Q: The target is the DNA repair protein RadC from Sphingopyxis, possibly a single domain of it: MARHLLRPLFEDGRETLLLAGFDAFERLVRLECVDGDATGRCVIPTRSWRTLLDGGIATVIMAHNHPSGIALPSDTDIGTTHNAALFLRTLGVDLVDHLIFVADGHFSFRTAEML

The starting design is a 94-residue minibinder: NDVEDEFKKELEDILEAQFDFGKRALSDDEDDDELEDLLEEAKDLLKFLKKLLKKMKKDGEISEDFADMREQAIDLMELHIEILEDKIKKRKKQ

Predicted structure:
Amino acid sequence: MARHLLRPLFEDGRETLLLAGFDAFERLVRLECVDGDATGRCVIPTRSWRTLLDGGIATVIMAHNHPSGIALPSDTDIGTTHNAALFLRTLGVDLVDHLIFVADGHFSFRTAEML
Amino acid sequence: NDVEDEFKKELEDILEAQFDFGKRALSDDEDDDELEDLLEEAKDLLKFLKKLLKKMKKDGEISEDFADMREQAIDLMELHIEILEDKIKKRKKQ
């Protein structure tokens, strides 16, 4: 479900990260777009977290794309995901998954047991 | 790298403490003045660690990737403190 909802939001050739916030009833109530770093590193400014978490968020899904076509996460993707999961847990918010989209596939941190 | 390992342990200790008093901040039976003091102490320590991290990065004692990822973690820990401070402030106005 989340994969179907989020995949169409990504453009070819540009690395973009989305933070999807869901309420306690699993409704998508907020979507934050974070522009990619020029180096291709997954970096989320704290203001994006503030905006996402302004009220009513119970769960979060992170998603981004790799224009390279390689769905595997970088070390930065892994570290950022870990930091995000710990931060959200301090607030009682669950990071459900981090999805990486490529043209004809995806990677899921949850399916890979990296969450 | 012993320096990186030592920094990581210090930050983990602070995170554990923040998780513990974060739970207390959500409790109705806690002393809000004591909790505000603990939050201020944690904020000061994180500010010190961020400065130390930047110095160690500049001096070449830690890798750039280590420093960048730990700075990200500290920034999130600071945001956690700000959120708890706002919760306590609202609670005291009741």

Where do they meet?

A: On a mostly helical surface of the target, comprising T46, W49, R50, T76, G79, T80, N83, A84, L86, F87, R89, T90 and L91, plus the loop residues C42 and G92. The binder approaches with helix 3 and part of helix 1. All structures and outcomes here are computer predictions, not measurements.

Q: What happens with Q72Y and E82R, both in the binder's helix 3?

A: The pair is predicted to be strongly deleterious. Q72 hydrogen-bonds to the target's T80 and N83, and E82 forms a salt bridge with its R50. The mutant cannot be placed reliably. An aromatic ring in a polar spot and an arginine facing an arginine could each be responsible.

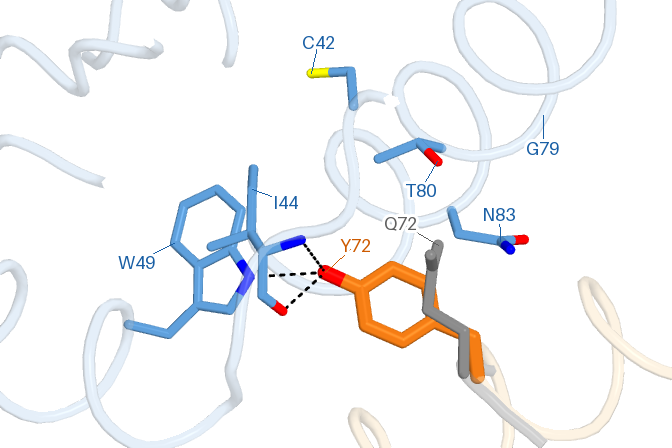
Q72Y near the target's T80 and N83, with the old side chain gray, the new one orange and target residues blue. Throughout, dashed lines are the polar contacts of just the one model drawn; the description keeps to bonds found in a majority of the models.

Q: And L79A, in the same helix?

A: It is computed to be highly unfavorable. Leucine lies against the target's R50 and F87, while alanine touches only T46. A methyl group is probably too short to cover that aromatic ring and the arginine's hydrocarbon stem.

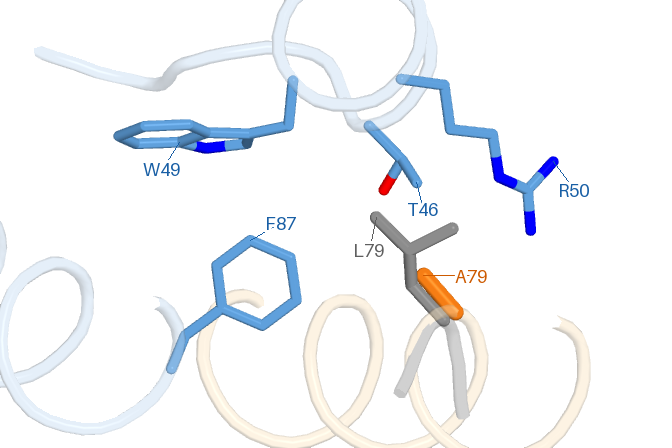
L79A with the target's T46, W49, R50 and F87.

Q: What does E82K do?

A: This mutation is predicted to be deleterious. The salt bridge disappears, and lysine only grazes the target's R50. Both are positive, so attraction presumably gives way to repulsion.

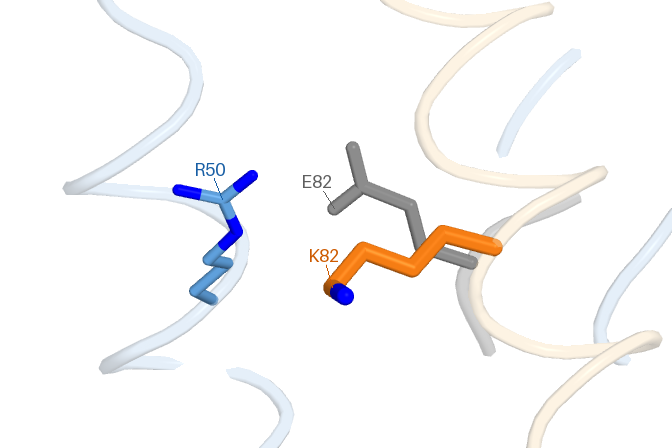
E82K beside the target's R50.

Q: How about M69Q with D75N, also in helix 3?

A: Together they are predicted to be neutral, so the start remains the running best. M69 rests against the target's T76 and G79, and its backbone hydrogen-bonds to N83; glutamine keeps only the G79 contact. Binder residue 75 skims the target's T46 either way. The binder's H80 gains a hydrogen bond to the backbone of target T90, which may offset the losses.

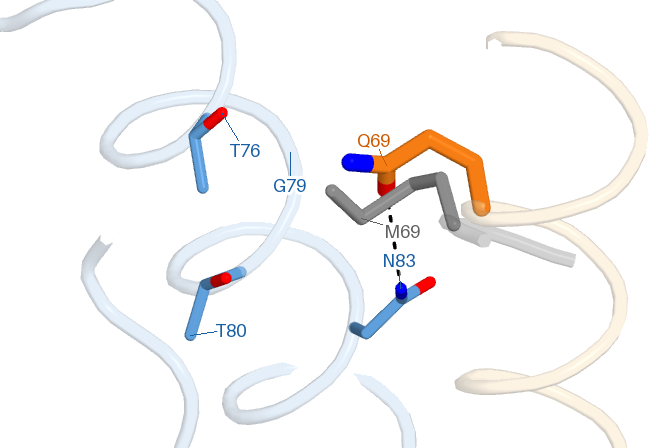
M69Q with the target's T76, G79, T80 and N83.

Q: What of L15F in helix 1, combined with L76A in helix 3?

A: That combination is computed to be very unfavorable. L15 only brushes the target's L86, whereas L76 nestles among W49, N83 and F87. No dependable arrangement emerges for the mutant. Taking leucine away from those aromatic rings is the likelier cause, but L15F may contribute.

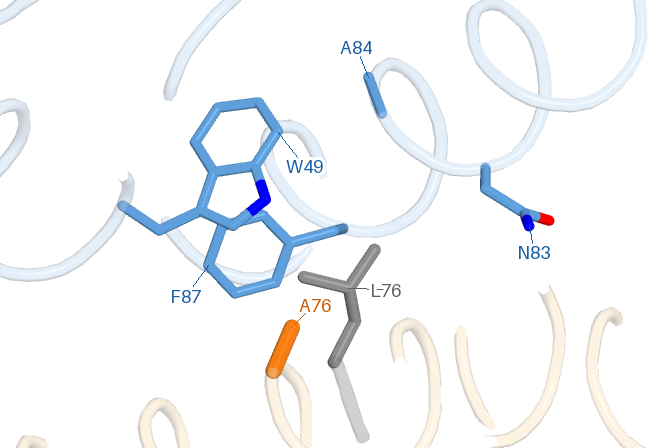
L76A with the target's W49, N83, A84 and F87.

Q: How does M69T fare?

A: It is computed to be unfavorable. Threonine retains the target's G79 and the backbone hydrogen bond to N83 but loses T76, perhaps for lack of reach. The binder's D65 also ends up near the target's D75, bringing like charges together.

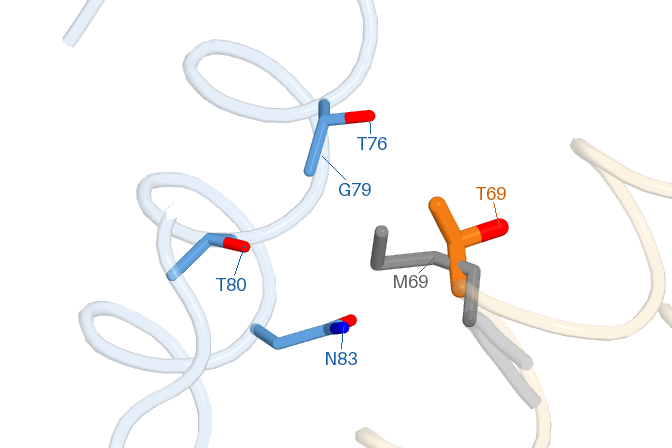
M69T with the target's T76, G79, T80 and N83.

Q: And I83A, further along helix 3?

A: The change is predicted to be severely deleterious. Isoleucine makes a hydrophobic contact with the target's L91, and with alanine the binder's position becomes uncertain. This end of the helix seems to need nonpolar bulk.

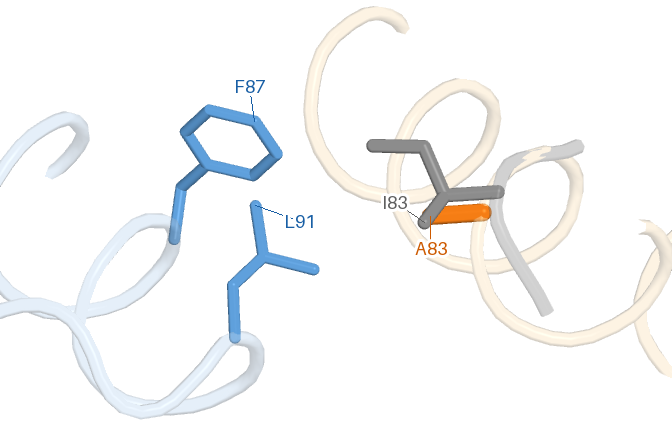
I83A with the target's F87 and L91.

Q: What if Q72Y is paired with E82D?

A: This mutant is computed to be strongly unfavorable. Tyrosine contacts the target's V43, I44 and N83 and hydrogen-bonds to W49, but glutamine's bonds to T80 and N83 are gone. Aspartate keeps the negative charge yet, being shorter, hardly reaches the target's R50. Either loss could outweigh the ring's new contacts.

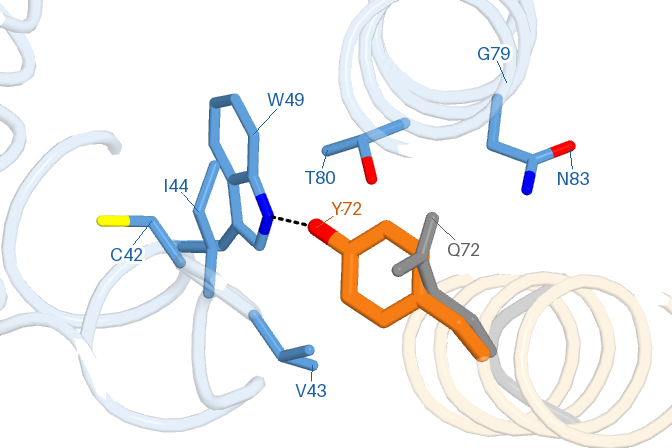
Q72Y with target residues including V43, I44, W49, T80 and N83.

Q: What comes of L79E?

A: It is predicted to be highly deleterious. Leucine's contacts with the target's R50 and F87 give way to an unreliable pose. Glutamate could in principle pair with R50, but burying a charge beside F87 probably costs too much.

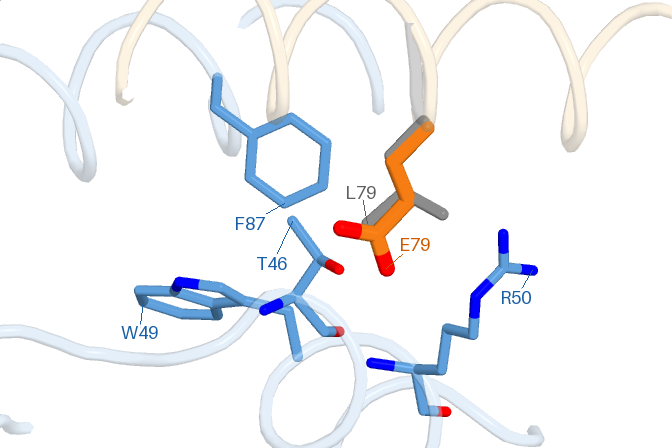
L79E laid onto the earlier design's pose, with the target's T46, W49, R50 and F87.

Q: And D68E with L76R, both in helix 3?

A: They are computed to be very unfavorable together. D68 forms a salt bridge with the target's R41, and L76 sits by its W49, N83 and F87. The mutant's placement is too uncertain to read contacts from. A long, charged side chain in that largely aromatic site looks more disruptive than a lengthened acid, though the effects are not separated.

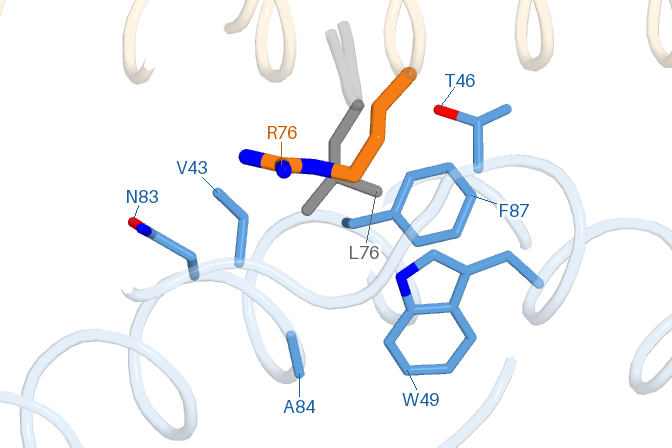
L76R with target residues including W49, N83 and F87.

Q: What about L26M in helix 1 with H80N in helix 3?

A: The pair is predicted to be beneficial, and this mutant becomes the running best. Binder residue 26 has no consistent target contact before or after. H80 leans against the target's F87 and T90; asparagine keeps F87 and hydrogen-bonds to T90. A compact amide plausibly suits that threonine, but neither mutation can be credited alone.

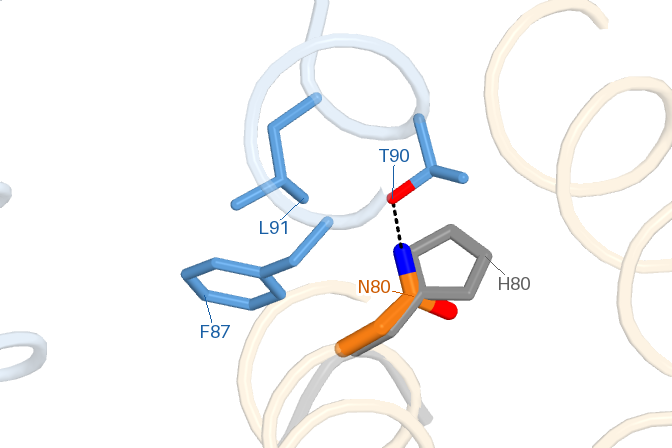
H80N with the target's F87, T90 and L91.

Q: On that background, how do L79Y and L84T in helix 3 do?

A: They are predicted to be strongly deleterious. In the running best, L79 contacts the target's T46, R50 and F87, and L84 meets its L91. The mutant has no trustworthy pose. Tyrosine may be too bulky, and threonine offers less hydrophobic surface than leucine.

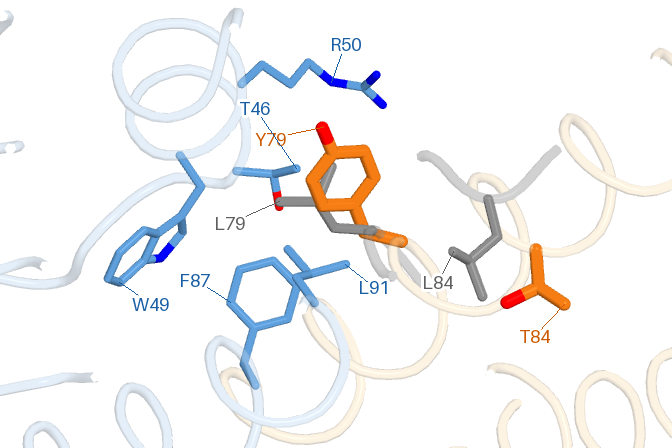
L79Y and L84T with the target's T46, W49, R50, F87 and L91.

Q: And Q18T in helix 1 with L76Y?

A: This combination is computed to be highly unfavorable. Binder residue 18 only grazes the target's T90 in either form. Tyrosine keeps leucine's partners W49, N83 and F87, adds T46 and A84, and hydrogen-bonds to W49 and the backbone of I44. The binder's N80 also gains the target's L91. These contacts do not explain the result, though the larger ring may strain the fit.

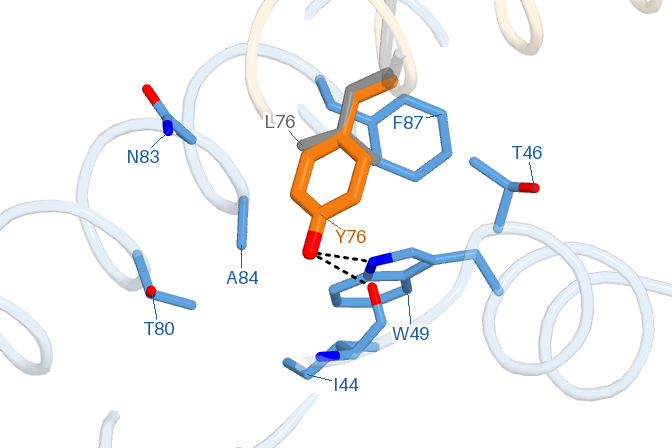
L76Y with target residues including I44, T46, W49, N83, A84 and F87.

Q: What does A73M do in helix 3?

A: It is computed to be favorable and joins L26M and H80N in the running best. Alanine scarcely reaches the target's N83, whereas methionine settles against it. The longer, flexible side chain probably fills spare room at the interface.

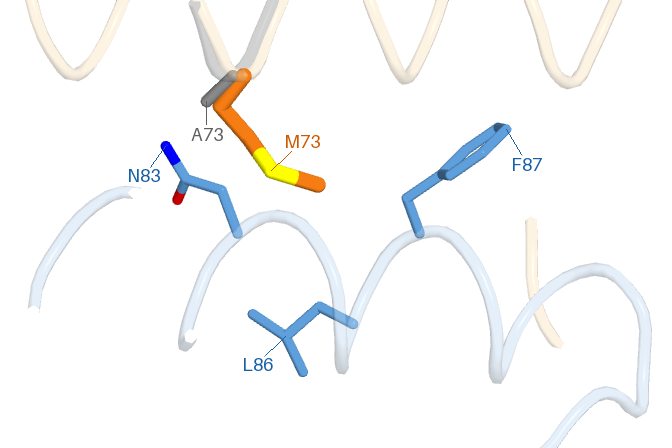
A73M with the target's N83, L86 and F87.

Q: How about L15A with M69Q?

A: The mutant is predicted to be severely deleterious. L15 now rests against the target's L86, and alanine loses that contact. Glutamine hydrogen-bonds to the target's N83 but gives up methionine's contacts with T76 and G79. Packing thins on both binder helices, which may account for the drop.

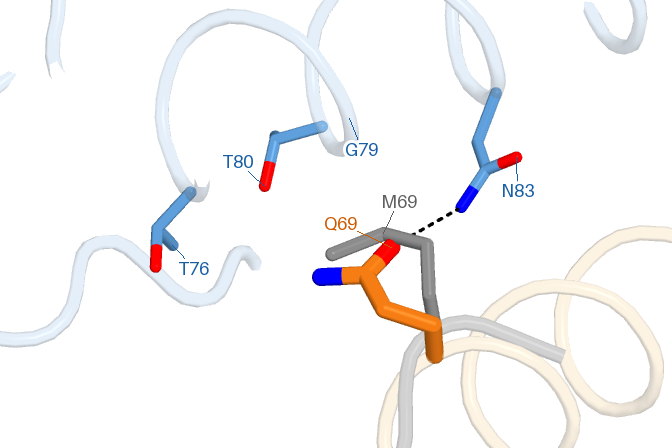
M69Q with the target's T76, G79, T80 and N83.

Q: And F19R in helix 1 with M69Q?

A: These are computed to be strongly unfavorable. F19 lies across the target's R89 and T90; arginine loses T90 and sets its positive charge beside R89, where repulsion is likely. Q69 keeps the target's G79 and the backbone bond to N83, and adds a side-chain bond to N83, but loses T76. The binder's Q72 also stops packing against target T80.

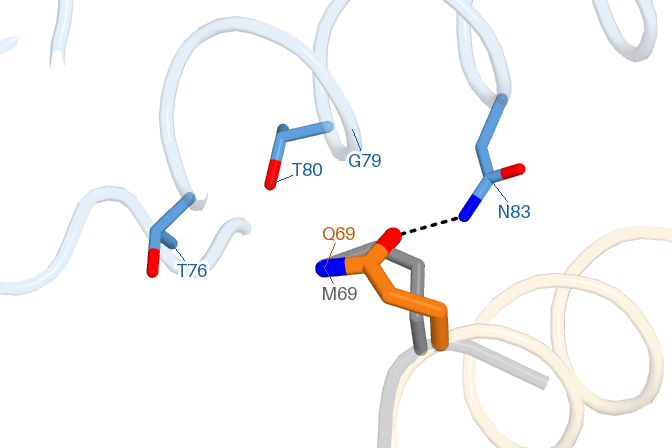
M69Q beside the target's T76, G79, T80 and N83.

Q: What happens with E30L, in a binder loop?

A: It is predicted to be highly deleterious. Neither side chain holds a contact with the target, although the binder's N80 loses target F87. The contacts offer little explanation; a hydrophobic residue in this acidic loop might shift how the helices sit.

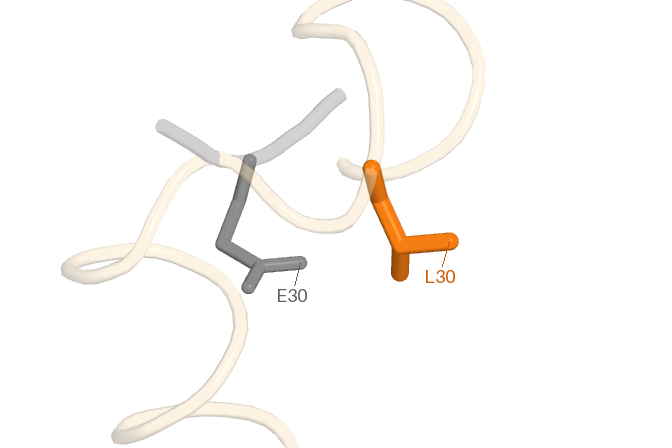
E30L with the old binder laid onto the new pose, and no target residue close enough to be drawn.

Q: And M69Q by itself?

A: Alone, it is computed to be unfavorable. Glutamine keeps the target's G79 and the backbone bond to N83, and gains a side-chain bond to N83, yet loses T76. Methionine's nonpolar reach seems worth more than the added bond. The earlier neutral result included D75N and came on a different background.

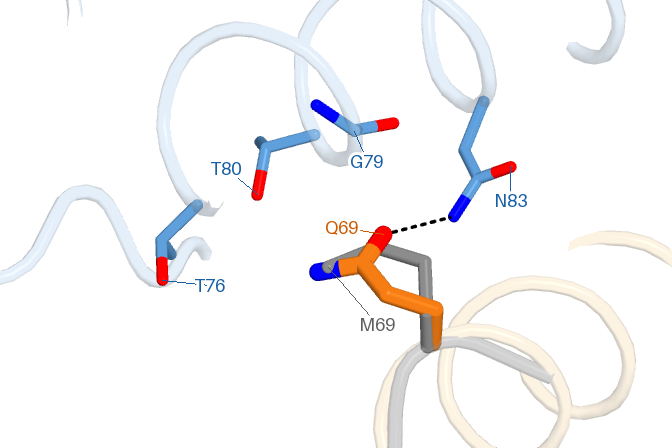
M69Q among the target's T76, G79, T80 and N83.

Q: Which design comes out best overall?

A: The one carrying L26M, A73M and H80N: NDVEDEFKKELEDILEAQFDFGKRAMSDDEDDDELEDLLEEAKDLLKFLKKLLKKMKKDGEISEDFADMREQMIDLMELNIEILEDKIKKRKKQ

It is predicted to be strongly beneficial for binding relative to the start, and its interface is modelled with confidence. In this complex, the binder's M26 also contacts the target's L91.

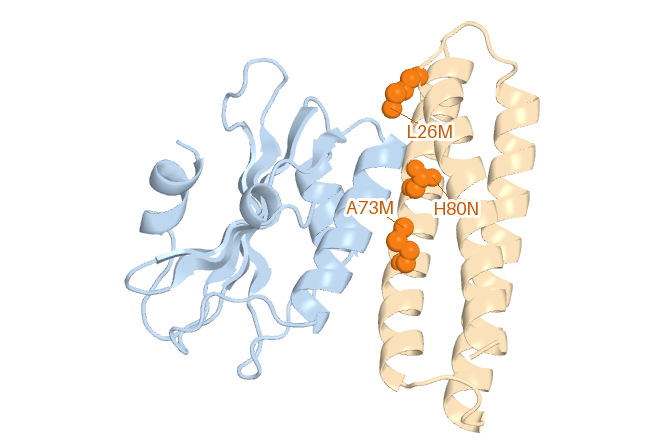
The whole final complex, with the target pale blue, the binder pale orange and side chains that differ from the start as orange spheres.

Q: So what does this target want from a binder?

A: The predictions favor a hydrophobic stripe along helix 3, with leucines at binder positions 76 and 79 against the target's W49, R50 and F87, and isoleucine at 83 against its L91. They also favor methionines at 69 and 73, reaching the target's T76, G79 and N83. Helix 1 adds L15, F19 and M26 against the target's L86, R89, T90 and L91, though none of those is examined alone.

Among polar binder residues, glutamate at 82 appears to have the charge and length for the target's R50. Q72 bonds to the target's T80 and N83, and N80 to its T90, but the evidence for both comes from paired mutations.

The predictions argue against shrinking the hydrophobic stripe, putting charges into it, or placing positive side chains opposite the target's R50 or R89. Every mutant with tyrosine at binder position 72, 76 or 79 does poorly, though each carries another mutation. They also favor keeping the binder's E30, despite its distance from the target. Extra contacts or hydrogen bonds do not by themselves improve predicted binding.